# Mutations in a minibinder against a Frankia EthD family reductase

The target is an EthD family reductase from Frankia.

Target sequence: MIRWTVFYPKTEGATFDHDYYRDKHIPVFAAALGRSDVEVTRGIDGPHEASATVTFDSLDELKAALAKLDFKFLADDLPNYSTVPGQVQVSETAG

Starting binder sequence: SEEDRRELERIFERVTRASRGASEEEIRRALKREMKAFLESMGLDEVQVNFYVVLFANFYFLLNQ

The predicted pose of the binder on its target:
Amino acid sequence: MIRWTVFYPKTEGATFDHDYYRDKHIPVFAAALGRSDVEVTRGIDGPHEASATVTFDSLDELKAALAKLDFKFLADDLPNYSTVPGQVQVSETAG
Amino acid sequence: SEEDRRELERIFERVTRASRGASEEEIRRALKREMKAFLESMGLDEVQVNFYVVLFANFYFLLNQ
Repeated sequence: MIRWTVFYPKTEGATFDHDYYRDKHIPVFAAALGRSDVEVTRGIDGPHEASATVTFDSLDELKAALAKLDFKFLADDLPNYSTVPGQVQVSETAG
Repeated sequence: SEEDRRELERIFERVTRASRGASEEEIRRALKREMKAFLESMGLDEVQVNFYVVLFANFYFLLNQ
């Protein structure tokens, strides 16, 4: 299993609109991928305020999915929910 | 647009070729510097530029896996 996650850091002075992210941003992102299984989190403790994760069976599947995304739209929508950019982590199951 | 994406791909190729041996973080910073004016001409501010570069670089670095 391959995981693609965008993390949003907790930074002094930064804000994050969790309602907009969950209700407005993520549905567009999920629709672009043809998925309904995007996992959205709110940070409780640690370095991240929020995250979104999608899993794939392979790196090739992930690459194909990323090719469908409109990166301009994702960047255009960012100020509606976050004052900081997201950070990407790609991971594979280790156990 | 398709033409915009191709211009960004050319910038990516130029920066990564010029940055052989640099860390991924250093390459991402160089991409931000080289892409900034072009992305700003597309209407993005500096925070949005940074995020676009993160997404773009992630996609294109994955193509080398």

All structures and binding effects described here are computed predictions, not measurements.

## Trial 1: R5H, N50F and L62Q

Together, R5H, N50F and L62Q are predicted to weaken binding sharply relative to the starting design, which remains the parent sequence. Binder L62, on helix 3, rests against target L62, K63 and V90 and shares a backbone hydrogen bond with K63. Binder N50 meets target P85, while R5 has no lasting partner. The variant has no reliable bound structure, so a penalty for putting polar glutamine on a largely nonpolar patch is only an inference.

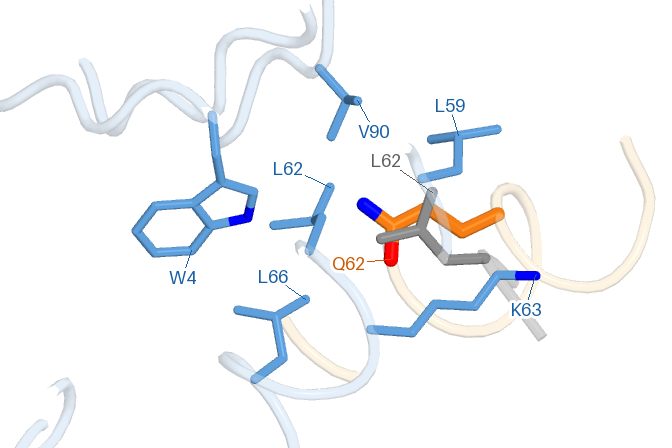
L62Q is overlaid on the parent's pose, with the old side chain gray, the new one orange and target residues, including L62, K63 and V90, blue. Throughout, dashed lines are the polar contacts of just the one model drawn; the text goes by what most predictions agree on, which may be fewer bonds.

## Trial 2: F59A and L62H

The pair F59A and L62H also greatly weakens predicted binding. In the parent, the F59 ring covers target L66, A67 and F71, one helical turn from binder L62. Alanine removes that ring, and histidine makes its neighbor more polar. Losing adjacent hydrophobic contacts is a plausible cause, although the variant cannot be placed on the target with confidence.

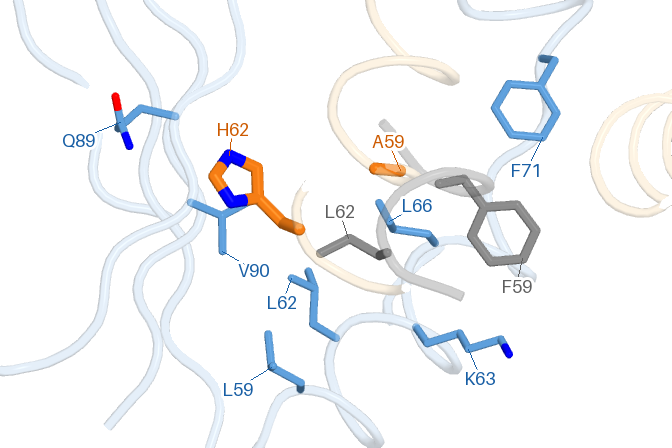
F59A and L62H are shown with target L62, K63, L66 and F71.

## Trial 3: Q48N, F51I and Y52R

With Q48N, F51I and Y52R, binding is predicted to be far weaker. Binder Q48 hydrogen-bonds to the backbone of target A75, F51 nestles among target V6, L74, L78, P85 and G86, and Y52 lies on target F71, K72 and A75. The mutations shorten the amide, remove both rings and may bring a positive charge near target K72. Any of these could contribute, and the variant's position is too uncertain to say which.

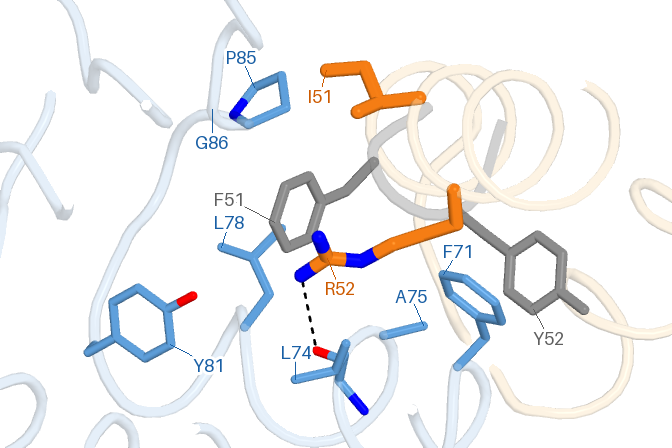
F51I and Y52R appear beside target F71, L74, A75, L78 and P85.

## Trial 4: L44K and Y52M

Introducing L44K and Y52M is predicted to weaken binding substantially. The binder's loop residue L44 touches target K72 and A75. Lysine there forms a salt bridge with target D76 but sits close to the like charge of K72. Binder M52 keeps target F71 and A75 while exchanging K72 for L74. Elsewhere, binder V47 gains target P85, but M42, F51 and L55 lose target K72, L74 and F71, respectively. Repulsion and disturbed packing may outweigh the new ion pair.

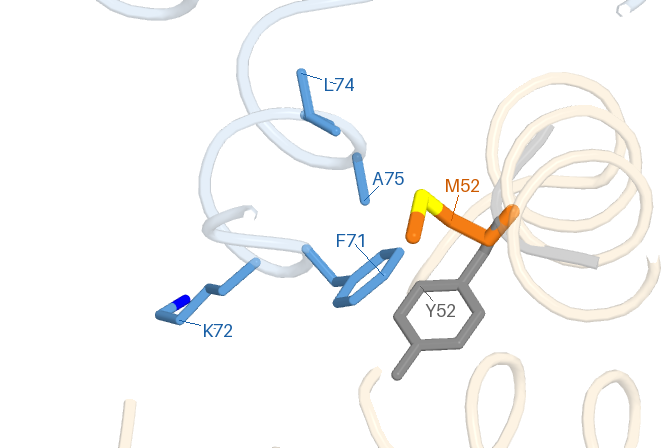
Y52M is shown against target F71, K72, L74 and A75.

## Trial 5: L44F, V49I and F59R

L44F, V49I and F59R leave predicted binding about the same and are not kept. Binder F44 adds target D76 to the leucine's contacts, and position 49 stays out of the interface. Binder R59 loses target A67 but still lies against L66 and F71, and it hydrogen-bonds to the L66 backbone. Binder L62 loses target V90. Arginine's long aliphatic stem may partly substitute for the ring, though gains and losses among the mutations could also cancel.

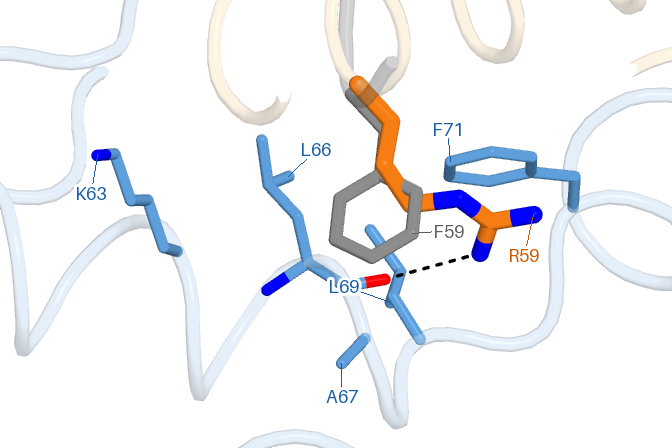
F59R appears with target K63, L66, A67, L69 and F71.

## Trial 6: F51Y, Y52A and L62T

A large loss of binding is predicted for F51Y, Y52A and L62T. Binder Y51 retains the phenylalanine's contacts and adds a hydrogen bond to target Y8. However, A52 only grazes target A75, giving up F71 and K72, and T62 meets target L62 and L66 while losing K63 and V90. The smaller side chains probably cost more than the added hydrogen bond can return.

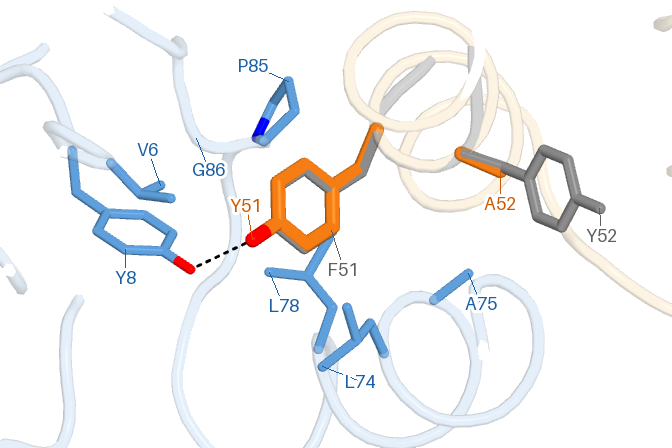
F51Y and Y52A are drawn with target V6, Y8, L74, A75 and L78.

## Trial 7: L55M and F59L

Combining L55M with F59L is predicted to weaken binding severely. In the parent, L55 fits against target W4, F71 and L74, and F59 also meets target F71. Both replacements are hydrophobic, which suggests that shape matters here as well as nonpolar character. No dependable model of the complex emerges to show what goes amiss.

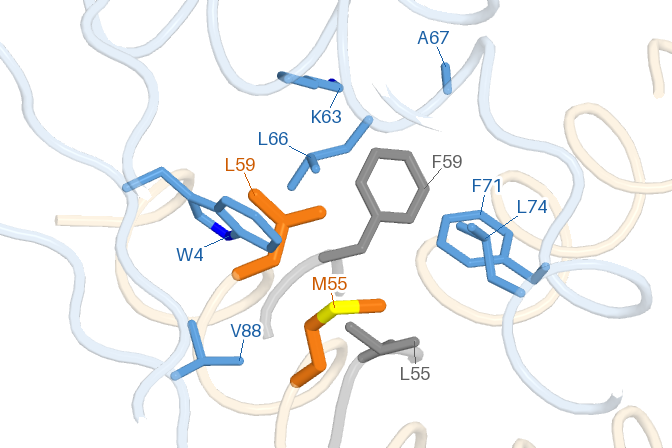
L55M and F59L are shown near target W4, L66, F71 and L74.

## Trial 8: F38V and F56A

F38V and F56A are predicted to strengthen binding, and this variant becomes the parent sequence. Position 38, on binder helix 2, makes no persistent target contact with either residue. On helix 3, F56 only brushes target F71, whereas the smaller A56 settles against it. Binder L62 loses its packing against target K63. Removing bulk may let the helix seat better near F71, but the effects of the two mutations cannot be separated.

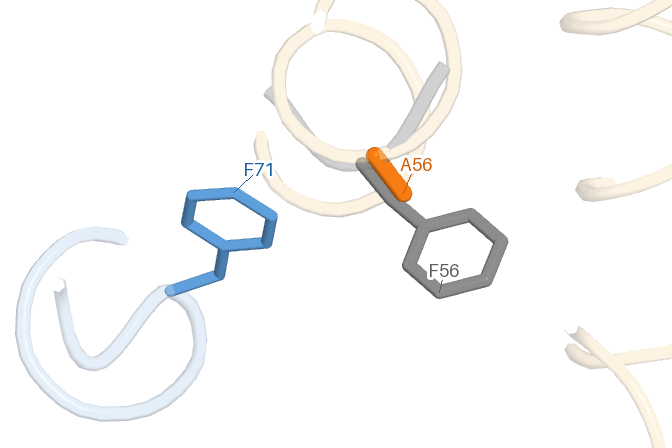
F56A is shown beside target F71.

## Trial 9: F51I, N58S and Q65K

Against the new parent, F51I, N58S and Q65K weaken predicted binding dramatically. Binder N58 hydrogen-bonds to target W4 and touches V88, while the terminal Q65 scarcely reaches target K63. Serine may be too short for that bond, and branched isoleucine may fill the F51 site poorly. Both ideas are tentative because the variant lacks a trustworthy bound arrangement.

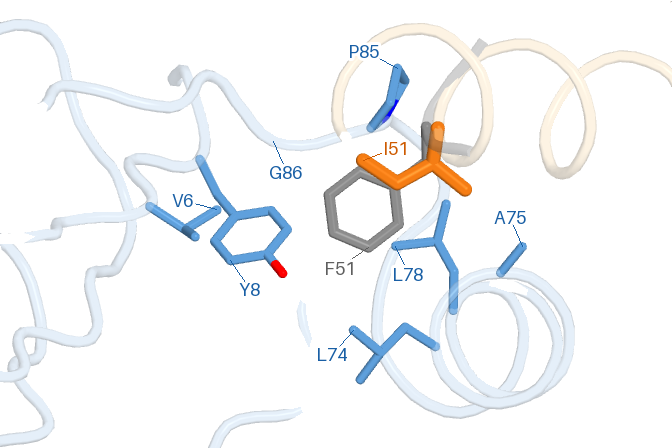
F51I appears among target V6, Y8, L74, L78 and P85.

## Trial 10: R5E, F59Y and Y60A

Binding is predicted to strengthen with R5E, F59Y and Y60A, and all three pass into the parent sequence. Binder Y59 keeps the ring's contacts with target L66, A67 and F71 and extends to K63. Binder L62 regains target K63 but loses V90. In the preceding parent, R5 on helix 1 forms a salt bridge with target D70, whereas E5 has no stable partner. Position 60 has none before or after. The tyrosine's wider reach may help, although this trial does not isolate it.

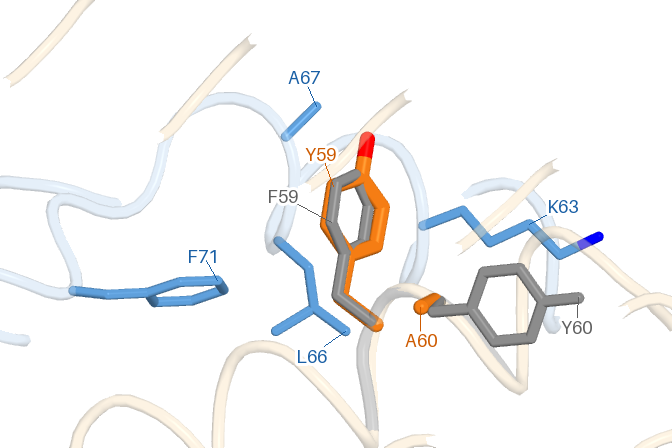
F59Y and Y60A are drawn with target K63, L66, A67 and F71.

## Trial 11: M42Y, L55Y and L63E

The variant carrying M42Y, L55Y and L63E is predicted to bind more weakly. Binder position 42 still rests on target K72, and position 63 still only skims target K63. Binder Y55 adds target V6 and V88 to the leucine's partners. Meanwhile, binder L44 trades target K72 for D76, and F51 picks up target Y8. The added contacts do not explain the loss, but tyrosine's bulk or hydroxyl may be awkward in this nonpolar site.

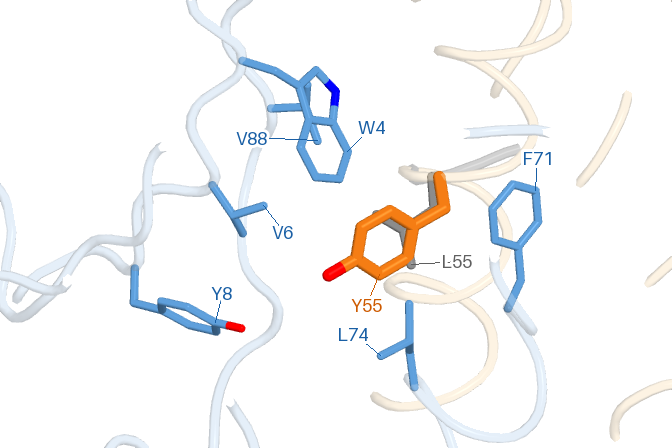
L55Y is shown with target W4, V6, F71, L74 and V88.

## Trial 12: E5M and V47M

E5M and V47M make no appreciable difference to predicted binding, so the parent sequence stands. Binder position 5 still has no regular target contact. Early in helix 3, V47 touches the target loop at V84 and P85, and the longer methionine also reaches target L78, P79 and T83. This site appears to have room for a larger side chain, with no evident reward for filling it.

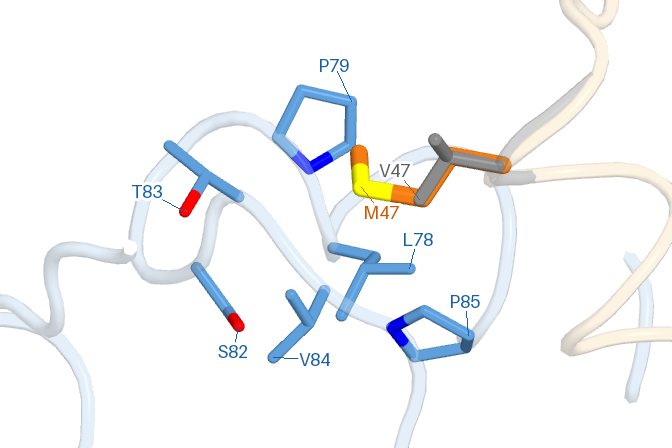
V47M appears alongside target L78, P79, T83, V84 and P85.

## Trial 13: V47W, L55Y and A56Y

Together, V47W, L55Y and A56Y are predicted to weaken binding greatly. Binder W47 keeps target P85 but loses V84, Y55 adds target V88, and Y56 touches target F71 as alanine does. Binder Q48 gains a hydrogen bond to the backbone of target D76, and F51 exchanges target L74 for Y8. Three larger rings may crowd helix 3 out of its preferred fit.

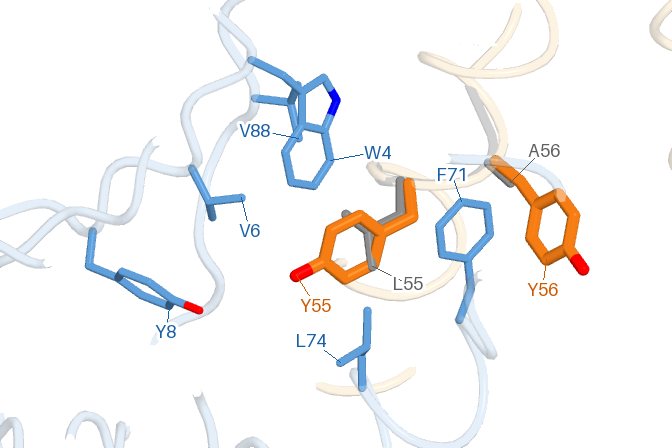
L55Y and A56Y are shown near target W4, Y8, F71, L74 and V88.

## Trial 14: L55Y and Y59I

Weaker binding is predicted when L55Y is paired with Y59I. Binder Y55 has the same partners as leucine, while I59 retains target L66 and F71 but gives up K63 and A67. Binder F51 again loses target L74, and it meets target Y8 as in every variant containing L55Y. Tyrosine at 55 may therefore nudge the neighboring ring, though reduced coverage at 59 could also contribute.

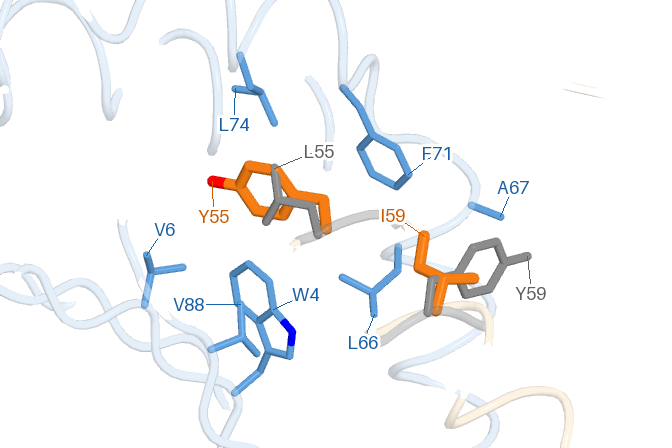
L55Y and Y59I are drawn with target W4, L66, A67, F71 and L74.

## Trial 15: R28E and Y59L

Predicted binding is essentially unchanged by R28E and Y59L, and neither is carried forward. Position 28, on binder helix 2, has no consistent target partner. Binder L59 holds target L66, A67 and F71 but releases K63, which binder L63 now contacts. Leucine thus seems adequate at 59 in this setting. That casts suspicion on L55M in trial 7, although the parent sequence there is different.

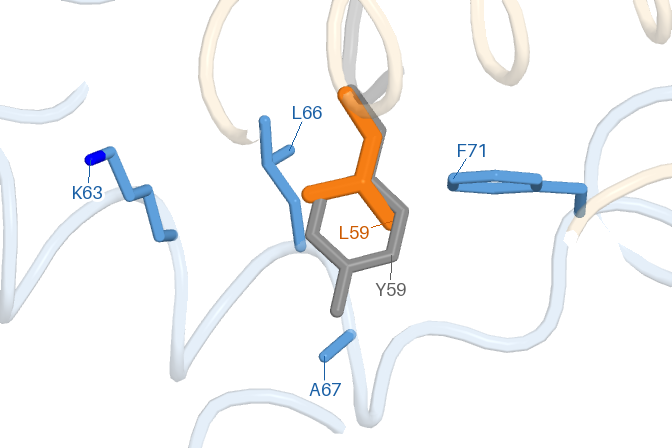
Y59L appears with target K63, L66, A67 and F71.

## Trial 16: V47L, Q48Y and F51M

V47L, Q48Y and F51M bring a steep fall in predicted binding. Binder L47 covers the same residues as the tolerated methionine of trial 12, which points toward the other mutations. Binder Y48 hydrogen-bonds to the target backbone at K72 instead of A75 and leaves P79. Binder M51 gains target A75 but no longer reaches V6 or L74. Binder M42 and L44 also lose target K72, and Y52 loses target A75. An underfilled site at 51 and disruption around 48 are both plausible causes.

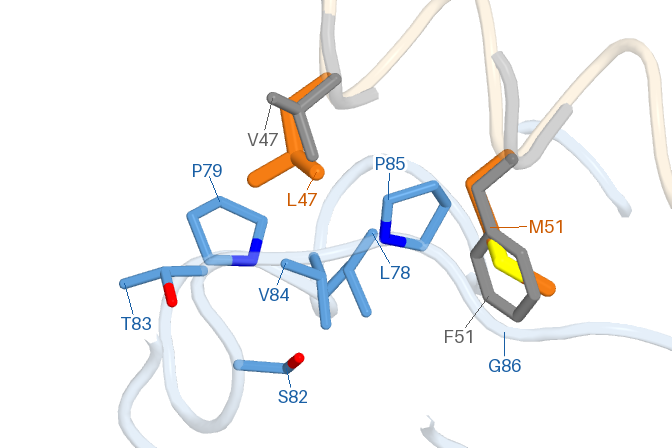
F51M and V47L are shown with target L78, P79, V84, P85 and G86.

## Trial 17: V47Q and Q48L

The mutations V47Q and Q48L are predicted to weaken binding. Binder Q47 gains a hydrogen bond to the backbone of target T83 but loses V84. Binder L48 still touches target A75 and P79, yet its side chain cannot hydrogen-bond to the A75 backbone. Binder Y52 loses target A75, and F51 swaps target L74 for Y8. The Q48 bond may help position these rings in a way that the new bond does not.

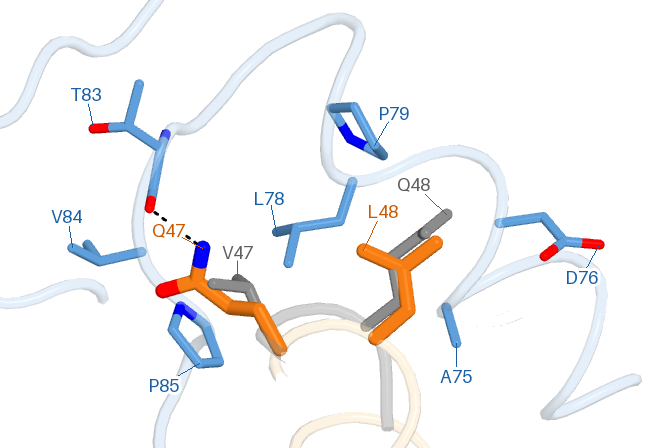
Q48L and V47Q appear beside target A75, P79, T83, V84 and P85.

## The resulting design

The best design overall is the variant from trial 10. It carries R5E, F38V, F56A, F59Y and Y60A, has a confidently modelled interface, and is predicted to bind far more strongly than the starting design.

Final binder sequence: SEEDERELERIFERVTRASRGASEEEIRRALKREMKAVLESMGLDEVQVNFYVVLAANYAFLLNQ

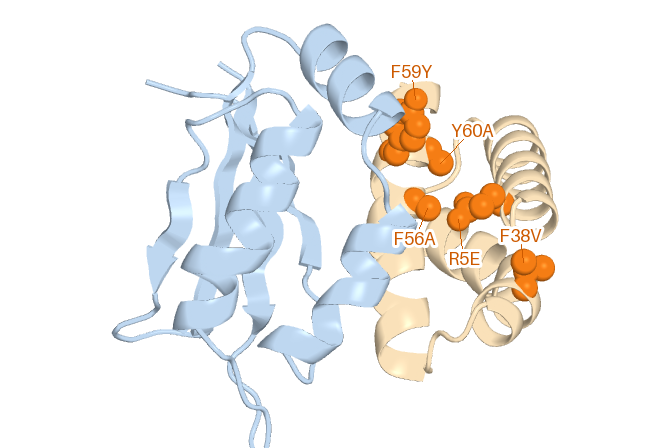
The whole final complex shows the target in pale blue and the binder in pale orange, with side chains that differ from the start as orange spheres.

## What this target wants from a binder

The predictions favor a mostly hydrophobic face on binder helix 3, though every preference is inferred from combined mutations. At its center, aromatic F51 sits among target V6, L74, L78 and P85, Y52 covers target F71, K72 and A75, and L55 fits against target W4, F71 and L74. The amides of binder Q48 and N58 supply hydrogen bonds to the target's A75 backbone and W4, respectively. Nonpolar binder L62 extends the interface to target L62 and K63.

The favored design has a small alanine at 56 and tyrosine at 59. Position 59 seems to need a side chain that reaches target L66 and F71, but not necessarily a ring, since leucine and arginine each appear in a variant with unchanged predicted binding. Position 47 accepts valine or methionine.

The predictions disfavor variants that remove the rings at binder positions 51 or 52, replace L55 with tyrosine or methionine, put a polar residue at 62, alter the amides at 48 or 58, or place lysine at 44 beside target K72. Extra contacts alone are a poor guide, and preserving the fit of the central side chains appears to matter more.